Designing a minibinder against a ribosomal subunit interface protein

The target is the ribosomal subunit interface protein from Rhodospirillales: MQIPLQITFHGIDHSDAVETRIREKITKLQVICDRITSCRVVIEVHHRNTSNLHRKGEPFHIRVSLAVPGADLVVKRDPKDVHENEDIFVALREAFDSIERQLKDYAARQRGDVKTRANSGAAAEV

The starting minibinder is: SEIEKKYKKKMERLAKRATKNLSKVSDKEKKEDLFEDYLMMFLFLYENYIKALKKERKEKGENN

Co-folded model of the target and the binder:
Amino acid sequence: MQIPLQITFHGIDHSDAVETRIREKITKLQVICDRITSCRVVIEVHHRNTSNLHRKGEPFHIRVSLAVPGADLVVKRDPKDVHENEDIFVALREAFDSIERQLKDYAARQRGDVKTRANSGAAAEV
Amino acid sequence: SEIEKKYKKKMERLAKRATKNLSKVSDKEKKEDLFEDYLMMFLFLYENYIKALKKERKEKGENN
């Protein structure tokens, strides 16, 4: 529970609510795998098209990085449509669901739970 | 005020969205996790409301 966590807000103001939720999500990831050594979250808003004549919407780009023994697990969430990711917490949820899946796969490999390989190798199961 | 009206409407829309989406989740642990997301969405919206009020007051006070 005392892993280094770095949260960076780029192009958007710091938010205690966002930071709190990220810490809660990381705590849940540590329940899945206690071998996480550090976490970095970058939240970025790009203001390239600021004209109100064409588009309103500031998509949230989120990168979550988890350091684990032997690997760096990374998710990058780039919105497809401006309106579907208008809420920062929806974007965070999607990013953390993805990194959780990667973490579960990592943890399974560490435990040697790779019986799927034996099944795909056809009928070698006893 | 216009800021208050804007954020009241945003709060009402968020409450309706939260009610709808939470009702779609039957798994207790997933529902609780989603509820925590909405709780922080409300707090985030309140933070932005307060920032908007402070910005408005600062702009009016710049002539002092």

All structures and binding effects described here are computed, not measured.

1. The first change, E62L, replaces a binder loop glutamate that has no lasting contact with the target. Applied to this binder, it is predicted to benefit binding. Leu62 makes no lasting contact either, so local contacts do not explain the gain. Elsewhere, binder Glu36 gains salt bridges to target Arg21 and Lys28, while binder Met41 leaves target Asp87. This mutant becomes the incumbent, the best design so far and the basis for further changes.

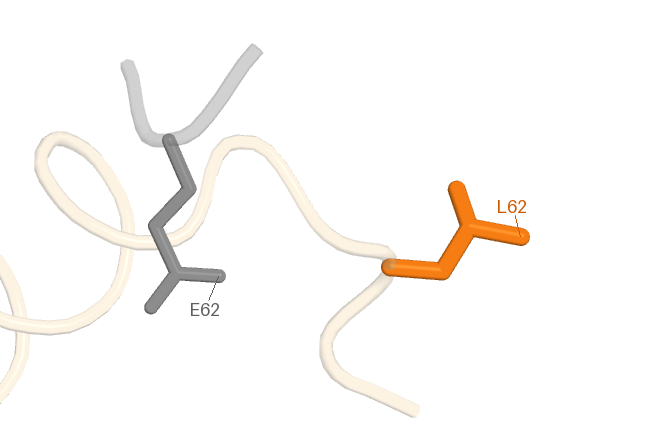
E62L, with the old binder overlaid on the new pose, the old side chain gray and the new one orange; target residues, blue in close-ups, are too distant to appear. Dashes in these pictures mark polar contacts in a single prediction; the discussion ignores those that don't recur across predictions.

2. This mutant combines L34V, E36V and E47D in the binder's second helix. Leu34 rests against target Arg93, Glu36 pairs with target Arg21 and Lys28, and Glu47 hydrogen-bonds to target Ser15 and the backbone of Asp16 and Ala17. The bottom line is much poorer predicted binding. Val34 only grazes Arg93, Val36 lies against Arg21, and Asp47 holds no steady contact. Aspartate may be too short for those hydrogen bonds, but no single change can be blamed.

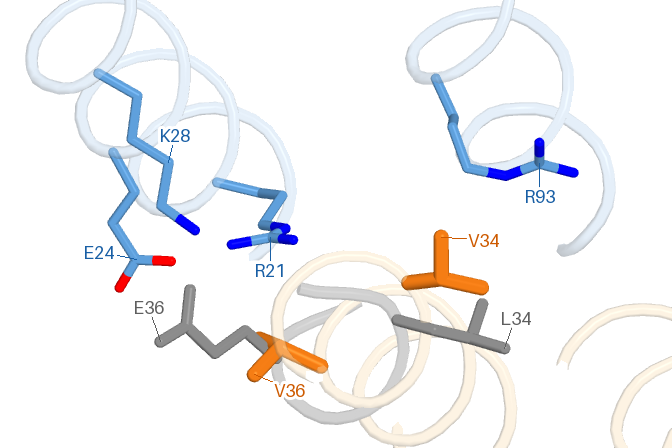
E36V and L34V, with target Arg21, Glu24, Lys28 and Arg93.

3. R17H replaces an arginine in the binder's first helix that forms a salt bridge with target Asp87. The predicted effect on binding is a decrease. His17 has no stable partner on the target, probably because histidine is shorter and mostly uncharged.

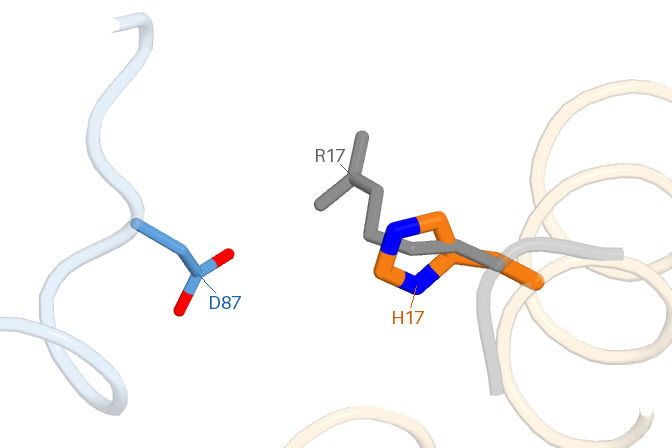
R17H, with target Asp87.

4. E36K, M41Q and E47A arrive together. In the incumbent, Glu36 pairs with target Arg21 and Lys28, Met41 touches target Phe89, and Glu47 hydrogen-bonds to target Ser15 through Ala17. The set is predicted to be detrimental to binding. Lys36 bridges to target Glu24 but sits near the positive Arg21, Gln41 bonds to the backbone of target Ile88 and Phe89, and Ala47 loses contact. The new interactions apparently fail to offset the losses.

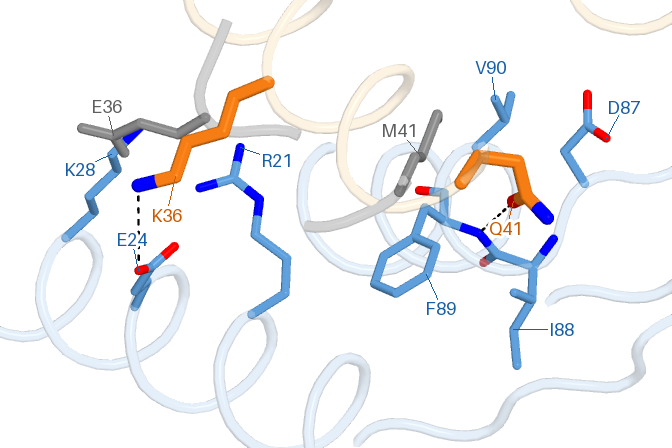
M41Q and E36K, with target Arg21, Glu24, Lys28 and Asp87 through Val90.

5. E47Y puts an aromatic ring in place of the binder carboxylate that bonds to target Ser15, Asp16 and Ala17. The upshot is far poorer predicted binding. The mutant cannot be placed reliably on the target, so its contacts are unknown. Tyrosine plausibly cannot reproduce the glutamate's cluster of hydrogen bonds.

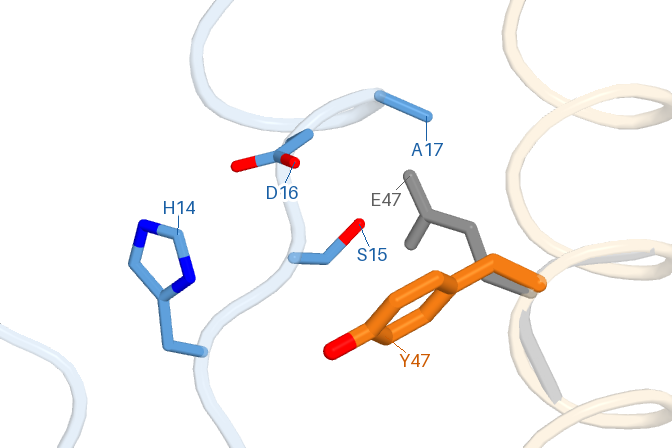
E47Y overlaid on the earlier design's pose, with target His14, Ser15, Asp16 and Ala17.

6. E36K, now alone, reverses the charge of a binder residue that pairs with target Arg21 and Lys28 and lies near target Glu24. Computed binding registers a decrease. Lys36 only leans on Arg21, and binder Glu47 loses its bond to the target's Asp16 backbone. These losses may outweigh a new salt bridge between binder Arg13 and target Glu84.

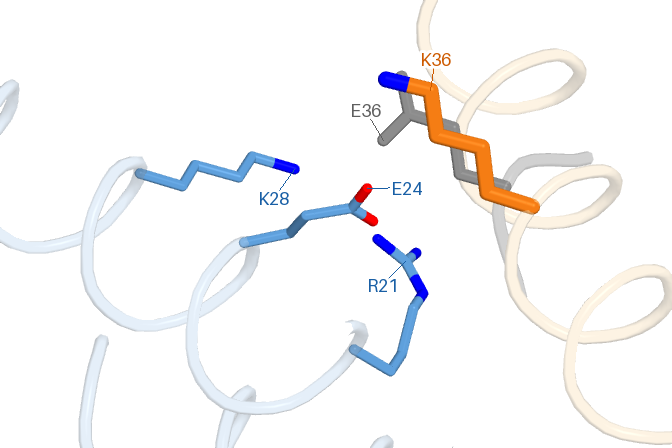
E36K, with target Arg21, Glu24 and Lys28.

7. L34M exchanges the binder leucine resting on target Arg93 for a more flexible nonpolar residue. In this binder, the change is predicted to be neutral for binding. Met34 hardly reaches Arg93, which suggests that close packing here contributes little. The incumbent keeps Leu34.

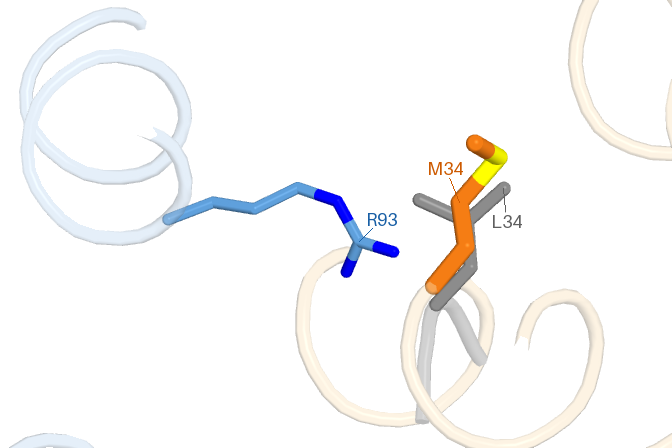
L34M, with target Arg93.

8. F44D replaces a phenylalanine in the binder's second helix that nestles among target Ser15, Val18, Ile88 and Phe89. The net result is much weaker predicted binding. Asp44 merely brushes target Ser15 and Ala17, and binder Arg17 loses its bridge to target Asp87. A small, charged group is probably a poor match for this largely nonpolar patch.

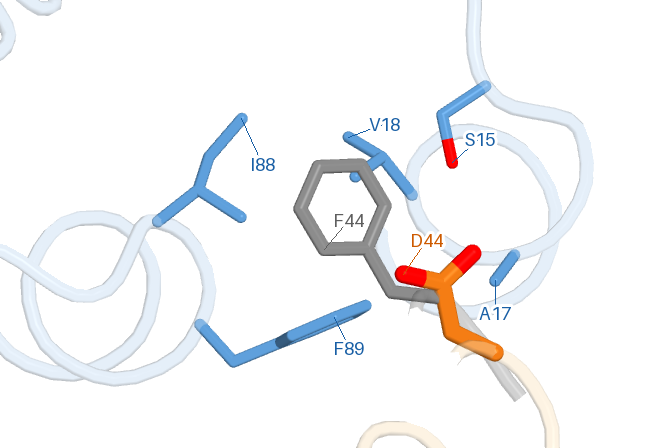
F44D, with target Ser15, Ala17, Val18, Ile88 and Phe89.

9. K51R alters a lysine in the binder's second helix that hydrogen-bonds to the backbone of target His14. Modelled binding shows an increase. Arg51 keeps that bond and adds packing and a salt bridge with target Asp13, although binder Glu36 loses its salt bridges. Arginine's broad guanidinium group likely lets it engage both target residues at once. The new incumbent carries E62L and K51R.

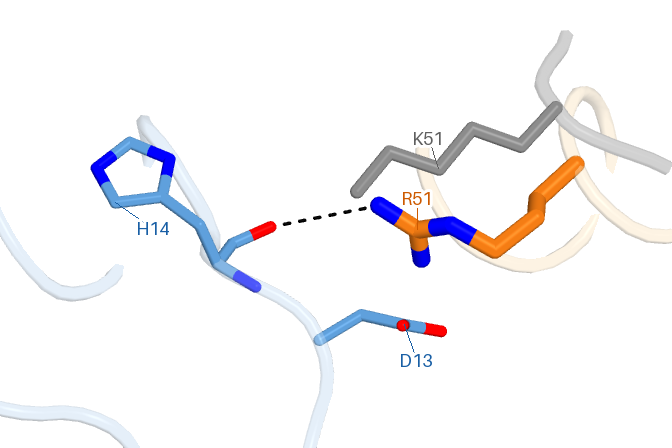
K51R, with target Asp13 and His14.

10. E36S shortens binder Glu36, which now simply sits near the like charge of target Glu24. Applied to the incumbent, it is predicted to be strongly detrimental to binding. Ser36 skims target Arg21 and Glu24, and binder Met41 loses its packing against target Glu86. Removing a repulsion might be expected to help, and the contacts do not explain so large a loss.

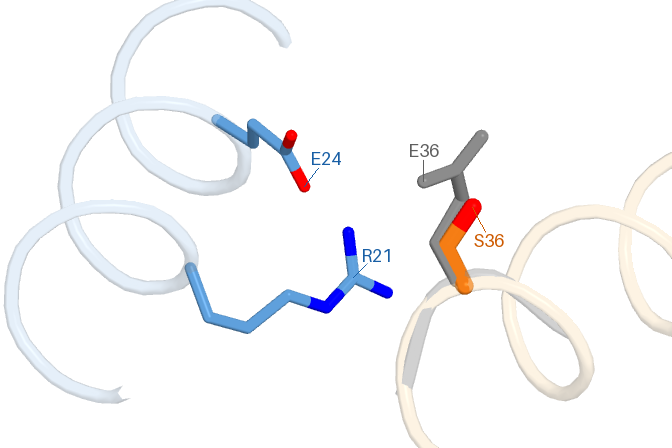
E36S, with target Arg21 and Glu24.

11. The next mutant carries E36L, F44D and L45E. In the incumbent, Glu36 is near target Glu24, Phe44 touches target Ser15, Val18, Asn85, Glu86 and Phe89, and Leu45 also meets Glu86. The bottom line on this trio is far poorer predicted binding. No dependable bound arrangement emerges. Losing the ring while adding negative charges near Glu86 is a plausible cause, though the changes cannot be separated here.

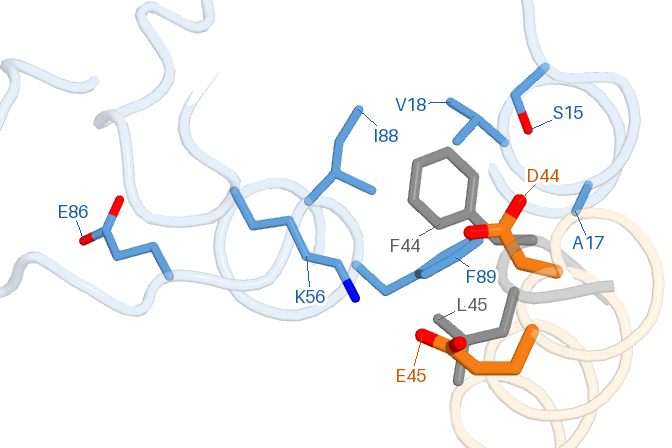
F44D and L45E, with target residues including Ser15, Val18, Glu86, Ile88 and Phe89.

12. E47S substitutes a short polar side chain for the binder glutamate that reaches target Ser15 and the backbone of Asp16 and Ala17. The predicted shift in binding is a large decrease. The mutant finds no convincing position on the target. Asp16 and Ala17 begin a target helix, where exposed backbone NH groups welcome a negative charge, and serine probably lacks both the reach and the charge to cap it.

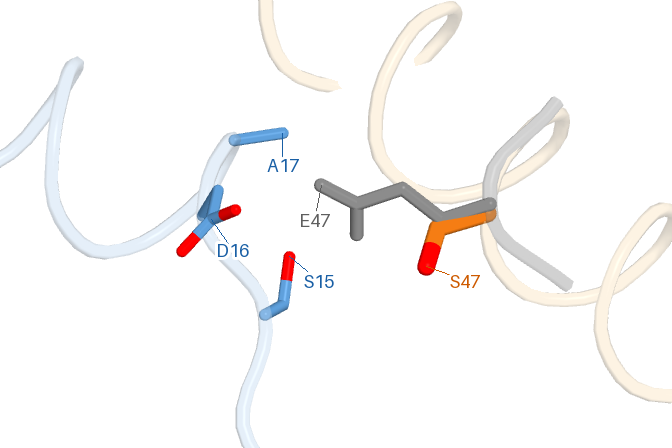
E47S overlaid on the earlier design's pose, with target Ser15, Asp16 and Ala17.

13. F44T trades the binder ring lying against target Ser15, Val18, Asn85, Glu86 and Phe89 for a small, branched residue. This is expected to harm binding severely. Thr44 hydrogen-bonds to Ser15 and still touches Phe89, but its other packing is gone, as is the bridge from binder Arg17 to target Asp87. The hydrogen bond seems a poor substitute for the ring's broad surface.

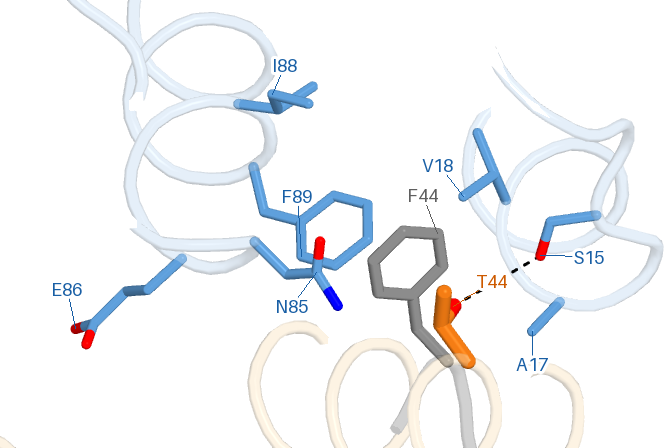
F44T, with target residues including Ser15, Val18, Asn85, Glu86 and Phe89.

14. M40I changes a methionine in the binder's second helix that lies across target Ala17, Thr20, Arg21 and Phe89. On balance, predicted binding is poorer. Ile40 loses Thr20, and binder Phe44 and Leu45 part from target Glu86, even though binder Glu36 regains its salt bridges. Isoleucine's branching near the backbone may alter how the helix settles on the target.

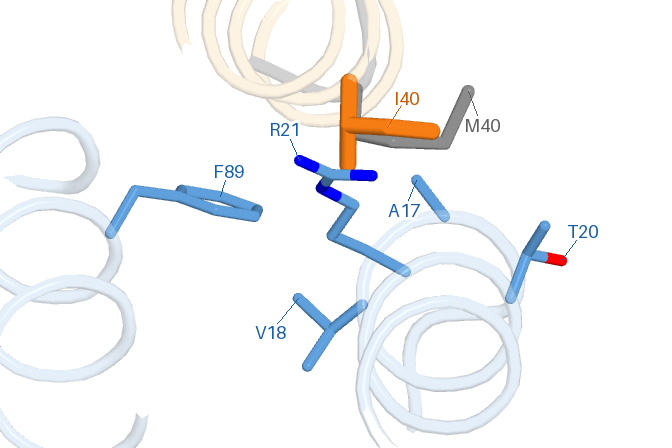
M40I, with target Ala17, Val18, Thr20, Arg21 and Phe89.

15. F44A cuts binder Phe44, with its contacts to target Ser15, Val18, Asn85, Glu86 and Phe89, down to a methyl group. The computed effect is a decrease in binding. Ala44 retains only Phe89, while binder Leu14 and Asn48 pick up target Glu86 and Asn85, respectively. The loss is milder than with aspartate or threonine, perhaps because alanine brings no polar group into the patch.

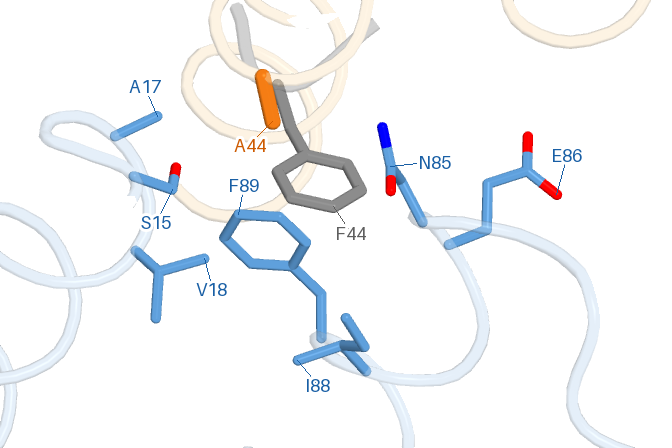
F44A, with target residues including Ser15, Val18, Asn85, Glu86 and Phe89.

16. E36Q, M40A and L43A are combined along the binder's second helix. Beforehand, Glu36 lies near target Glu24, Met40 spans target Ala17, Thr20, Arg21 and Phe89, and Leu43 grazes Ala17. Together, the changes are predicted to benefit binding. Gln36 lightly touches Arg21 and Glu24, Ala40 keeps Arg21 and Phe89, and Ala43 still grazes Ala17. Glutamine may relieve repulsion while preserving length, and the alanines may favor the helix, but no change is tested alone. All three join E62L and K51R in the incumbent.

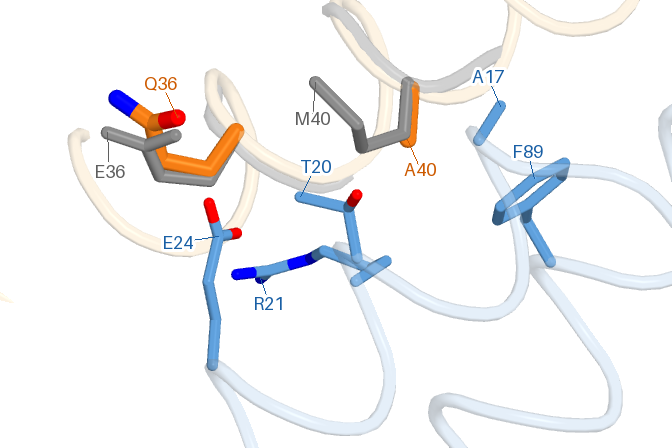
M40A and E36Q, with target Ala17, Thr20, Arg21, Glu24 and Phe89.

17. R13K swaps one positive residue for another in the binder's first helix, where Arg13 forms a salt bridge with target Glu84. In sum, predicted binding is about the same. Lys13 makes the same bridge, suggesting that either cation serves. Arg13 stays in the incumbent.

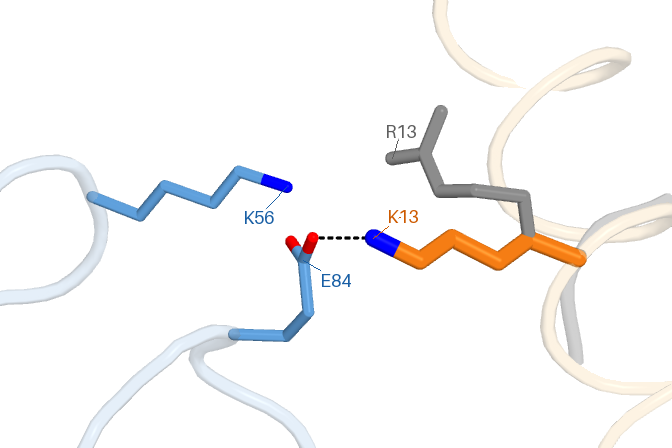
R13K, with target Lys56 and Glu84.

18. This mutant joins A40Y, F44D and R51K. In the incumbent, Ala40 meets target Arg21 and Phe89, Phe44 fills the patch around target Val18, Ile88 and Phe89, and Arg51 holds target Asp13 and His14. Modelled binding shows a large decrease. Tyr40 packs widely and hydrogen-bonds to target Glu24, Asp44 bonds to target Ser15 and Asn85 but loses most of its packing, and Lys51 scarcely reaches His14. Earlier single changes suggest that both F44D and R51K contribute, while the effect of Tyr40 is unresolved.

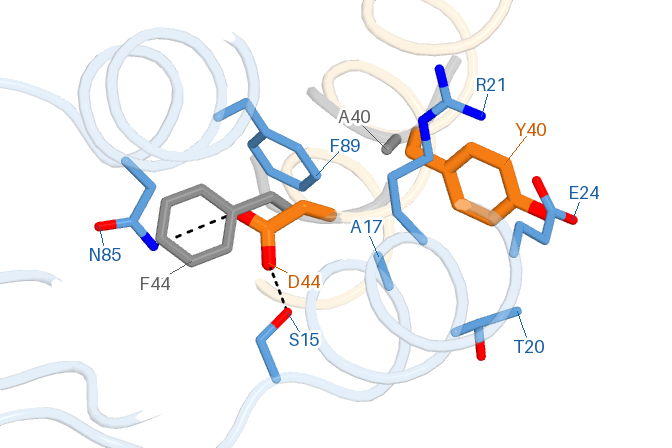
F44D and A40Y, with target residues including Ser15, Arg21, Glu24, Asn85 and Phe89.

19. E47P places proline in the binder's second helix, where Glu47 bonds to target Ser15, Asp16 and Ala17. Applied to this binder, it is predicted to be highly detrimental to binding. No trustworthy complex results. Proline cannot make the glutamate's hydrogen bonds and may also distort the helix.

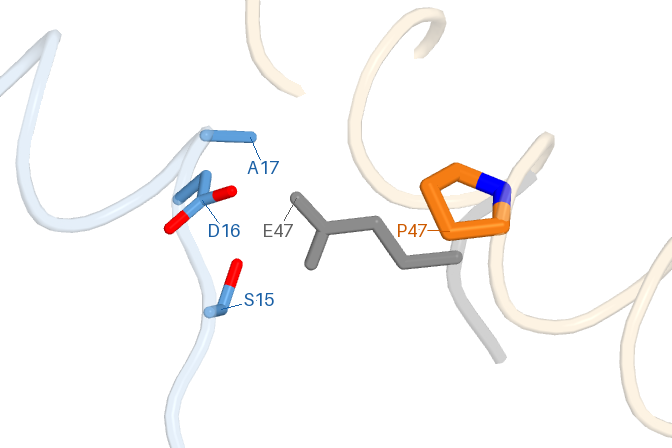
E47P, with target Ser15, Asp16 and Ala17.

The best design overall is mutant 16, which carries E36Q, M40A, L43A, K51R and E62L. It is predicted to bind far better than the starting design, and its interface is modelled with confidence.

Its sequence is: SEIEKKYKKKMERLAKRATKNLSKVSDKEKKEDLFQDYLAMFAFLYENYIRALKKERKEKGLNN

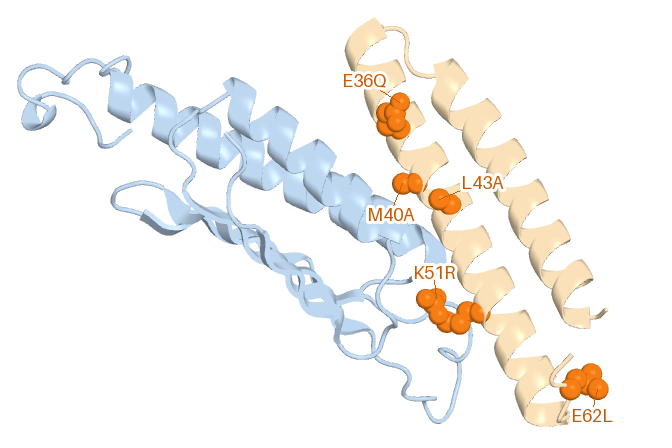
The whole final complex, with the target pale blue, the binder pale orange and the side chains that differ from the start as orange spheres.

For this target, the predictions favor a binder helix anchored by a large nonpolar ring at position 44 and a glutamate at 47. Phe44 covers the patch around target Val18, Ile88 and Phe89, while Glu47 bonds to target Ser15 and caps the helix beginning at Asp16. Every mutant that replaces either is predicted to bind less well. At binder position 51, arginine is favored over lysine, apparently because it engages target Asp13 as well as His14.

Complementary charges surround these anchors in the modelled complex. Binder Lys10 and Arg13 pair with target Glu84, and lysine serves about equally well at 13. Binder Arg17 pairs with target Asp87, a role histidine does not fill. Between them, binder Asp33 and Asp37 meet target Arg21, Lys25, Lys28 and Arg93, although neither aspartate is tested by substitution. Further packing comes from binder Met41 and Leu45 near target Glu86, and from binder Leu34, where methionine is tolerated.

The predictions also favor glutamine at binder position 36 with alanines at 40 and 43, supported only as a set, and leucine at 62, for no evident contact reason. They argue against small or charged residues at 44, giving up the glutamate at 47, lysine or serine at 36, and isoleucine at 40.